# Changes to a nanobody against glutaredoxin

The target is glutaredoxin from *Desulfobulbus oligotrophicus*.

Target sequence: MDAKKNTLAAEDAWNLLRTARQVLVARGKNFQVFAPQTDSKEDLLAKALGRTGNLRAPTIRINDEIWVGFSESLYARLPG

Starting nanobody, numbered sequentially along the chain: QVQLVESGGGLVQAGGSLRLSCAASGSGGSSYFYGWYRQAPGKQRELVAVIFDDGSVVYADSVEGRSTISSDNAKNTVYLQLSSLKPEDTAVYYCNALFKESPENPLNDLYWGQGTQVTVSS

Here is the predicted structure of the unmutated complex.
């Protein structure tokens, strides 16, 4: 196991995710909402990182939110 | 800055087919993925299909088996082939483009087209 490589990916992901007011992480057809300011960093990263230790694709920023992964319910909420 | 123009909508009989096009133009070099959405009168906009930059695709349950999304990168155009159309598919169809967020490039880009009307008569 390359723990050093996974640590760098996780910290890069955290540095991005903590800039958002909320992080919405796709789960099946739905999503789970995290507040990086108050929720556990470990819990958020456990959901937001893929099996390679990198942020799940796709990842986008919409206003003050970051969306990780894809789900139909999540992308039904695009503004505009 | 990306501009999106949809075309290919129109009036079609139930059971028929249409091919919608979304031509993208503007500043290039950004990583975008594209989707098709639709909005029927008095309803919320809903997802139809998404194509990602690696070529993988996702379809909404309501159009599964009746739609195909594809892209022609040389023409900067995304297509939605609709078949076995039903009156409930009547809607304005919109394409969009989204920039992928990454730790190295945190951008906030979302672009919508003006829409193309699809009307399916019974």
């Amino acid at each position: 196991m390359d723990a050093k490589k996974n640590t760098l990916a996780a910290e890069d992901a955290w540095n991005l995710l903590r800039t958002a007011r909320q992080v919405l992480v796709a789960r099946g057809k739905n999503f789970q909402v995290f507040a990086p300011q108050t929720d556990s960093k470990e819990d958020l990263l456990a959901k937001a990182l893929g099996r390679t230790g990198n942020l799940r694709a796709p990842t986008i920023r919409i206003n003050d939110e970051i969306w990780v992964g894809f789900s139909e319910s999540l992308y039904a909420r695009l503004p505009g | 800055q990306v501009q999106l123009v949809e075309s290919g909508g129109g009036l079609v009989q139930a059971g028929g087919s249409l091919r919608l096009s979304c031509a993208a133009s503007g500043s290039g070099g950004s990583s975008y993925f594209y989707g098709w959405y639709r909005q029927a009168p008095g309803k919320q906009r809903e997802l139809v299909a998404v194509i990602f930059d690696d070529g993988s695709v996702v379809y909404a349950d309501s159009v599964e088996g009746r739609s195909t999304i594809s892209s022609d990168n040389a023409k900067n155009t995304v297509y939605l082939q609709l078949s076995s159309l039903k009156p409930e598919d009547t809607a304005v169809y919109y394409c969009n483009a989204l920039f992928k967020e990454s730790p190295e490039n945190p951008l906030n880009d979302l672009y919508w087209g003006q829409g193309t009307q699809v009307t399916v008569s019974s």

All structures and binding effects described here were computed, not measured in a laboratory.

## Asn108→Ser

Asn108, in the nanobody's CDR3, rested against target Arg61. The Asn108→Ser substitution reduced predicted affinity, so the starting design remained the parent sequence. No reliable pose emerged, though serine may have been too short to replace the amide.

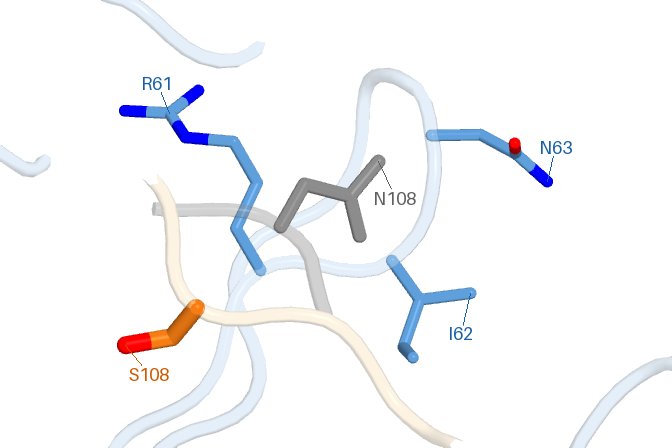
Asn108→Ser overlaid on the earlier pose near target Arg61 and Ile62, with the old side chain gray, the new one orange and target residues blue. The close-ups each come from a single predicted structure, whose polar contacts are dashed; a bond that most other predictions lack is treated as absent in the text.

## Leu110→Gln

Leu110, in CDR3, lay against target Leu78 and Pro79. The change seemed to hurt modelled binding badly and was dropped. The pose was uncertain, but a polar amide probably suited those nonpolar neighbors poorly.

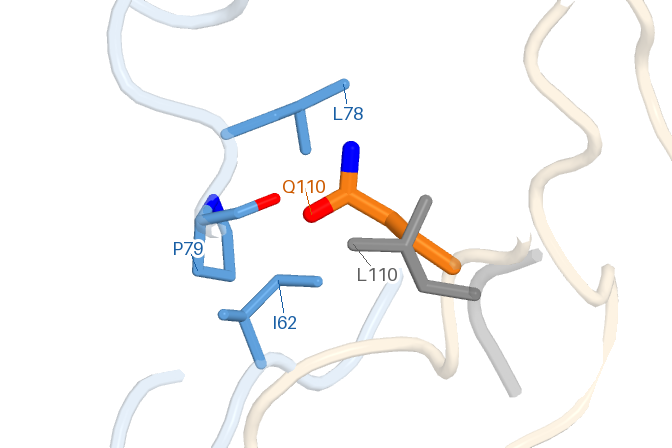
Leu110→Gln overlaid on the earlier pose near target Ile62, Leu78 and Pro79.

## Leu98→Ala and Lys100→Pro

In CDR3, Leu98 touched target Ile60, while Lys100 had no stable partner. With both changes, the binder was expected to bind less tightly, and the parent sequence stayed. Without a dependable pose, neither change could be singled out.

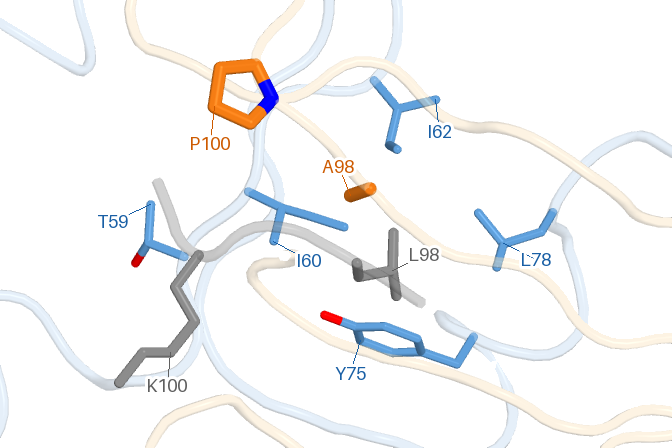
Leu98→Ala and Lys100→Pro with target Thr59, Ile60 and Tyr75.

## Val58→Tyr and Lys100→Pro

Val58, in CDR2, met target Phe70, and Lys100 had no lasting contact. In summary, the pair was a predicted improvement and became the parent sequence. The pose shifted, with Tyr58 against Phe70 and Pro100 still unengaged. An aromatic partner may have suited Phe70, or proline may have stiffened CDR3.

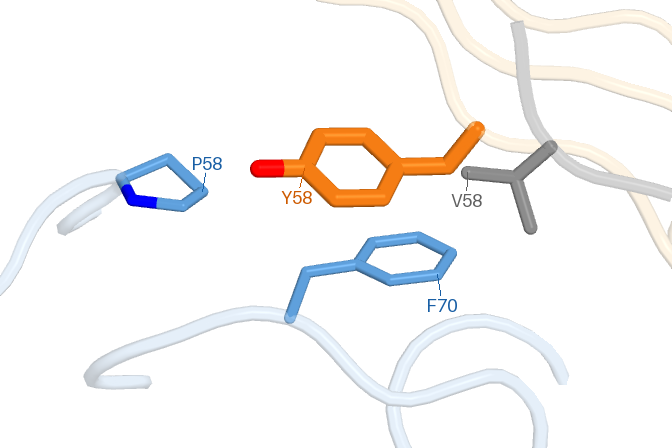
Val58→Tyr with target Pro58 and Phe70.

## Tyr58→Leu

The binder's Tyr58 leaned on target Phe70. Swapping in leucine gave a much weaker predicted binder, which was discarded. Leu58 held no steady contact, and framework Arg45 lost its hydrogen bond to the backbone of target Gly80. Hydrophobicity alone apparently did not replace a flat ring.

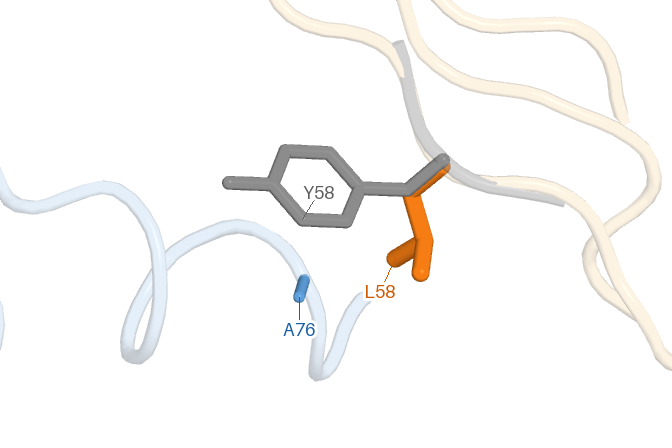
Tyr58→Leu near target Ala76, with the old binder overlaid on the new pose.

## Phe52→Val and Pro100→Val

Phe52, in CDR2, touched target Phe70, whereas Pro100 had no regular partner. These substitutions lowered predicted affinity and were not kept. Val52 still reached Phe70 and Val100 stayed unengaged, but binder Arg45 lost its bond to target Gly80. A smaller contact or a looser CDR3 could have been responsible.

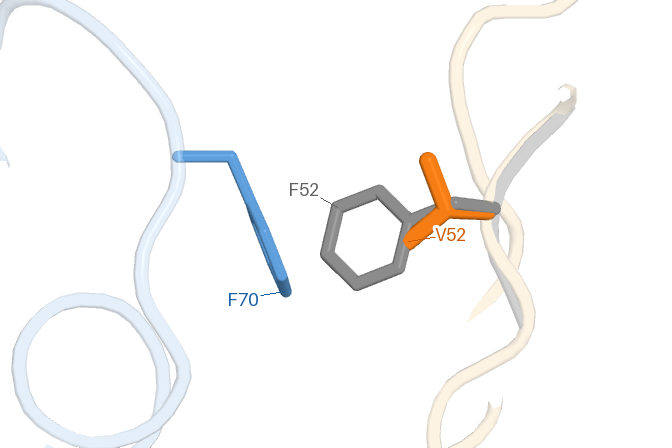
Phe52→Val near target Phe70, with the old binder overlaid on the new pose.

## Phe33→Tyr and Leu98→Ile

Phe33, in CDR1, contacted target Tyr75, and binder Leu98 contacted target Ile60. The changes seemed to hurt modelled binding and were set aside. Tyr33 added target Phe70, Ile98 added target Pro58 and Tyr75, and binder Asn108 reached target Thr59. However, framework Arg45 and Trp112 lost their hydrogen bonds to the backbone of target Gly80 and Pro79, respectively, perhaps outweighing the extra packing.

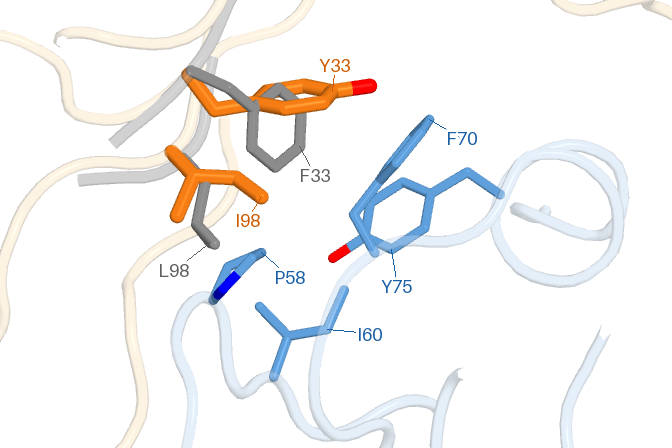
Leu98→Ile and Phe33→Tyr near target Pro58, Ile60, Phe70 and Tyr75, with the old binder overlaid on the new pose.

## Tyr58→His and Leu98→Gly

Binder residues Tyr58 and Leu98 sat against target Phe70 and Ile60, respectively. With these changes, the binder was expected to bind about as tightly, and the parent sequence was retained. His58 kept Phe70, consistent with a ring suiting that spot. Gly98 made no steady contact and binder Phe33 left target Tyr75; the contacts did not explain why these losses were tolerated.

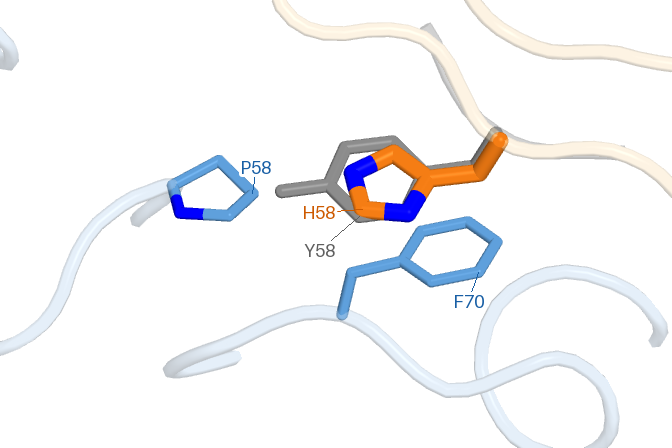
Tyr58→His with target Pro58 and Phe70.

## Leu98→Ala

Here binder Leu98, which touched target Ile60, was changed alone. The predicted result was a setback, so leucine stayed. Ala98 lost Ile60 and the pose moved. Binder Leu47 gained target Tyr75 and binder Tyr58 gained target Pro58, while binder Phe52 left target Phe70 and the Arg45 bond to target Gly80 disappeared. Leucine may have helped seat the binder, although the glycine design showed that its loss could be tolerated in another context.

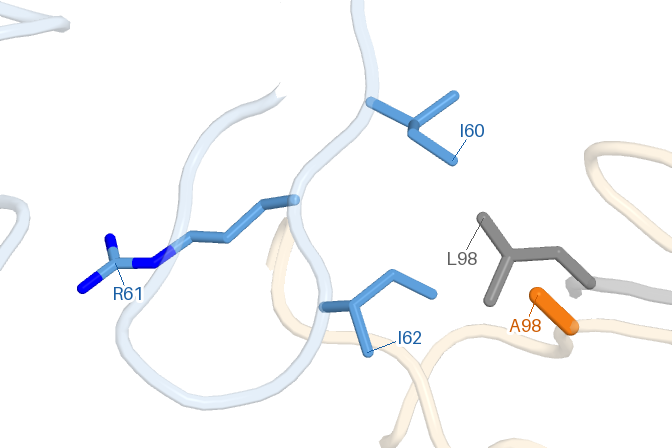
Leu98→Ala with target Ile60, Arg61 and Ile62.

## Asn108→Gln

Binder Asn108 now only grazed target Arg61. Swapping in glutamine left predicted binding much like that of the parent sequence, which stayed. Gln108 formed a backbone-to-backbone hydrogen bond with target Thr59 and touched target Ile60, while binder Arg45 lost target Gly80. Gains and losses may have balanced, and unlike serine, glutamine preserved the amide.

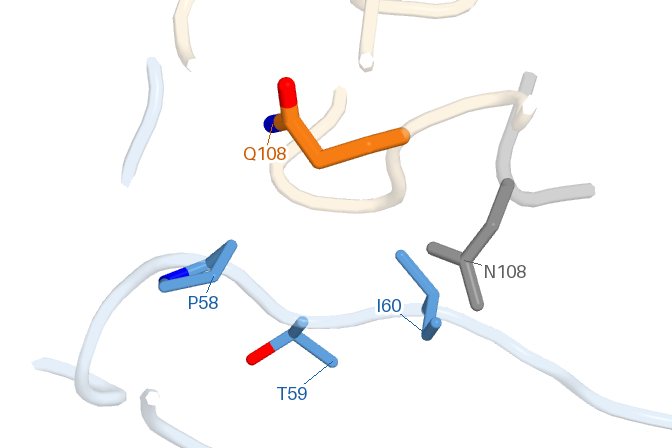
Asn108→Gln near target Pro58, Thr59 and Ile60, with the old binder overlaid on the new pose.

## Phe52→Gln and Leu107→Val

Binder Phe52 rested on target Phe70, while Leu107, in CDR3, had no consistent contact. The substitutions enhanced predicted affinity, and both entered the parent sequence. Gln52 merely brushed target Pro58 and Phe70, but Val107 settled against Leu16 on a target helix and Ile60 on a strand. That nonpolar packing was a plausible explanation, though neither change was tested alone. Binder Arg45 again lost its bond to target Gly80, so that bond appeared dispensable.

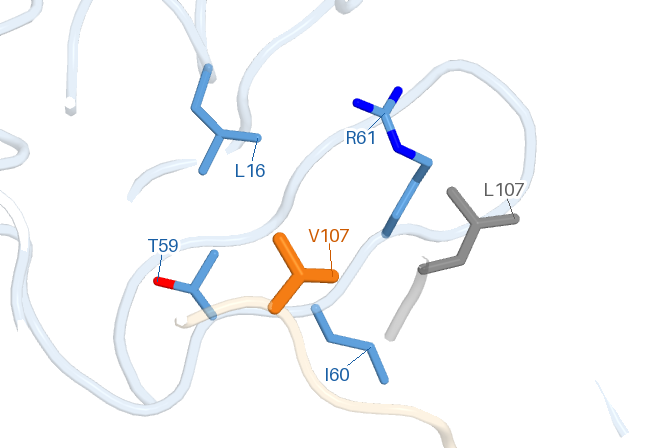
Leu107→Val near target Leu16 and Ile60, with the old binder overlaid on the new pose.

## Tyr58→Asn and Leu98→Glu

Binder Tyr58 touched target Phe70, and binder Leu98 now met target Pro58 and Ile60. The changes seemed to hurt modelled binding severely and were rejected. Asn58 retained Phe70, and Glu98 touched Ile60 and hydrogen-bonded to target Tyr75, but binder Asn108 lost a bond to the backbone of target Thr59. Removing the ring, burying a charge among nonpolar residues, or both, probably cost more than the new bond returned.

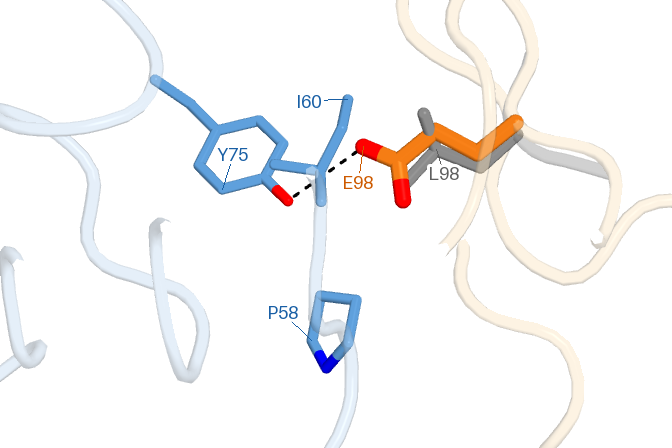
Leu98→Glu with target Pro58, Ile60 and Tyr75.

## Glu104→Thr

Glu104, in CDR3, had no persistent target contact. With Glu104→Thr, the binder was expected to bind about as tightly, so the parent sequence stood. Thr104 only skimmed target Asn6, suggesting a peripheral position.

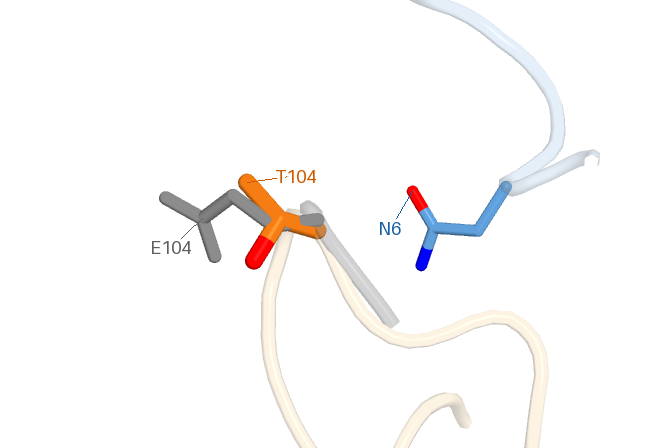
Glu104→Thr with target Asn6.

## Pro106→Glu and Asn108→Asp

In CDR3, Pro106 lay on target Leu8, and Asn108 bonded to the backbone of target Thr59 through both its main chain and its side chain. Overall, the pair was a large predicted setback and was not adopted. Glu106 still touched Leu8, but Asp108 kept only the main-chain bond. Aspartate lacks asparagine's side-chain hydrogen-bond donor, and glutamate replaced a rigid nonpolar ring with a charge; either could have mattered.

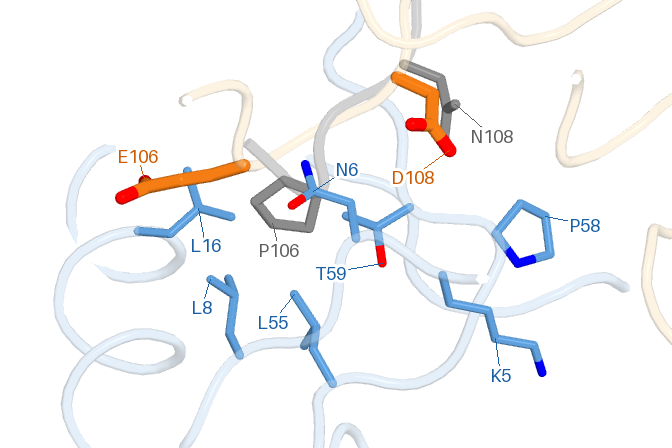
Pro106→Glu and Asn108→Asp with target Leu8, Pro58 and Thr59.

## Tyr32→Trp and Val50→Ile

Tyr32, in CDR1, touched target Lys4 and Lys5 and hydrogen-bonded to the Lys4 backbone, while Val50, in CDR2, met target Phe70. Swapping in the larger residues gave a weaker predicted binder, and neither was kept. Trp32 retained both lysines and added target Ala57 but lost the hydrogen bond. Ile50 stayed on Phe70, while framework Leu47 left target Glu72. The missing hydroxyl or the added bulk may have been responsible.

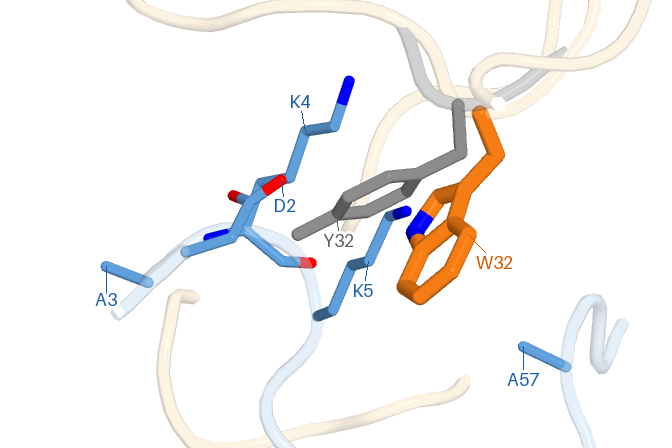
Tyr32→Trp with target Lys4, Lys5 and Ala57.

## Leu110→Val

Binder Leu110 now sat against target Ile60 and Leu78. The Leu110→Val substitution raised predicted affinity and joined the parent sequence. Val110 kept both partners, while binder Phe33 gained target Pro58 and binder Trp112 gained target Gly80. Unlike glutamine, valine preserved the nonpolar surface, and its smaller size perhaps let the neighbors settle closer.

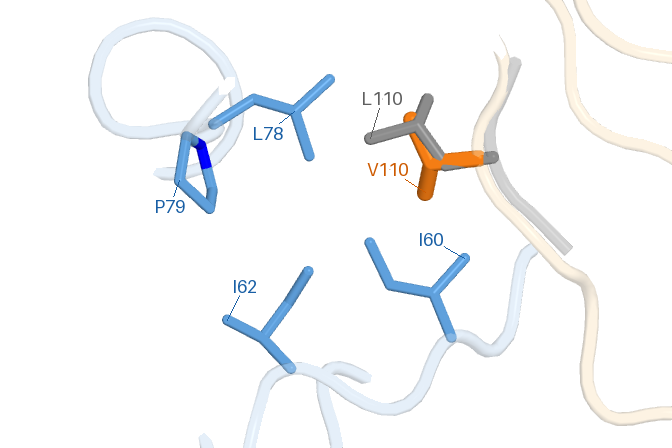
Leu110→Val with target Ile60, Ile62, Leu78 and Pro79.

## Gly29→Phe

Gly29, in CDR1, made no steady contact with the target. The change seemed to hurt modelled binding greatly and was abandoned. Phe29 found no partner either, but the pose shifted. Binder Tyr32 and Asp53 both lost target Lys5, the latter breaking a salt bridge, and binder Leu47 left target Tyr75. New contacts from binder Arg45, Glu101 and Pro103 to target Gly80, Thr59 and Asp12, respectively, evidently did not compensate. Glycine may have allowed a loop shape that phenylalanine could not adopt.

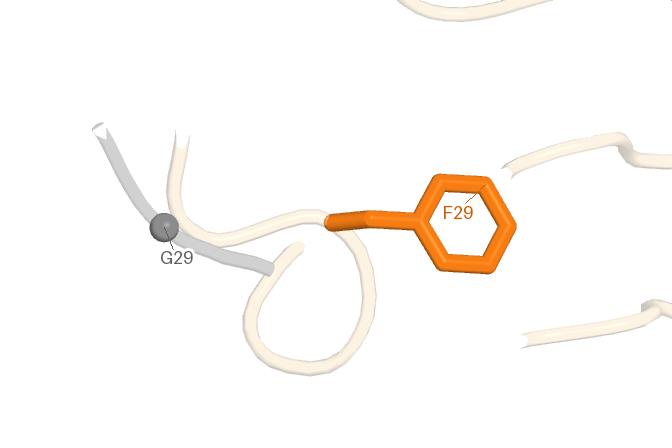
Gly29→Phe with the old binder overlaid on the new pose and no target residue close enough to draw.

## The best design and what the target favors

The best design carried Phe52→Gln, Val58→Tyr, Lys100→Pro, Leu107→Val and Leu110→Val. It was predicted to bind far better than the starting nanobody, with a confidently modelled interface.

Final sequence: QVQLVESGGGLVQAGGSLRLSCAASGSGGSSYFYGWYRQAPGKQRELVAVIQDDGSVYYADSVEGRSTISSDNAKNTVYLQLSSLKPEDTAVYYCNALFPESPENPVNDVYWGQGTQVTVSS

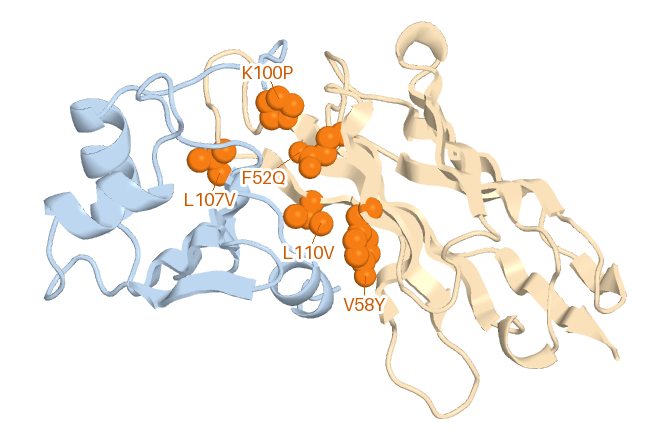
The final complex, with the target pale blue, the binder pale orange and side chains that differ from the start shown as orange spheres.

The predictions favored nonpolar cover over the target's hydrophobic surface. Binder Phe33, Leu47, Val50 and Tyr58 surrounded target Phe70, and a ring at position 58 looked preferable. Binder Leu98, Val107 and Val110 gathered on target Ile60, with the compact valines also reaching target Leu16 and Leu78, respectively.

Polar contacts accompanied this packing. Binder Asn108 bonded to the backbone of target Thr59, and an amide seemed the safest choice there. Binder Tyr37, Pro103 and Trp112 bonded to target Tyr75, Asn6 and Pro79, respectively, while binder Asp53 formed a salt bridge with target Lys5.

The predictions argued against glutamine at binder position 110, leucine at 58, alanine at 98 and bulk at 29. Acidic residues at 98, 106 and 108 also looked risky, although they were tried only in paired changes. Additional contacts were no guarantee of better predicted binding when existing ones were lost.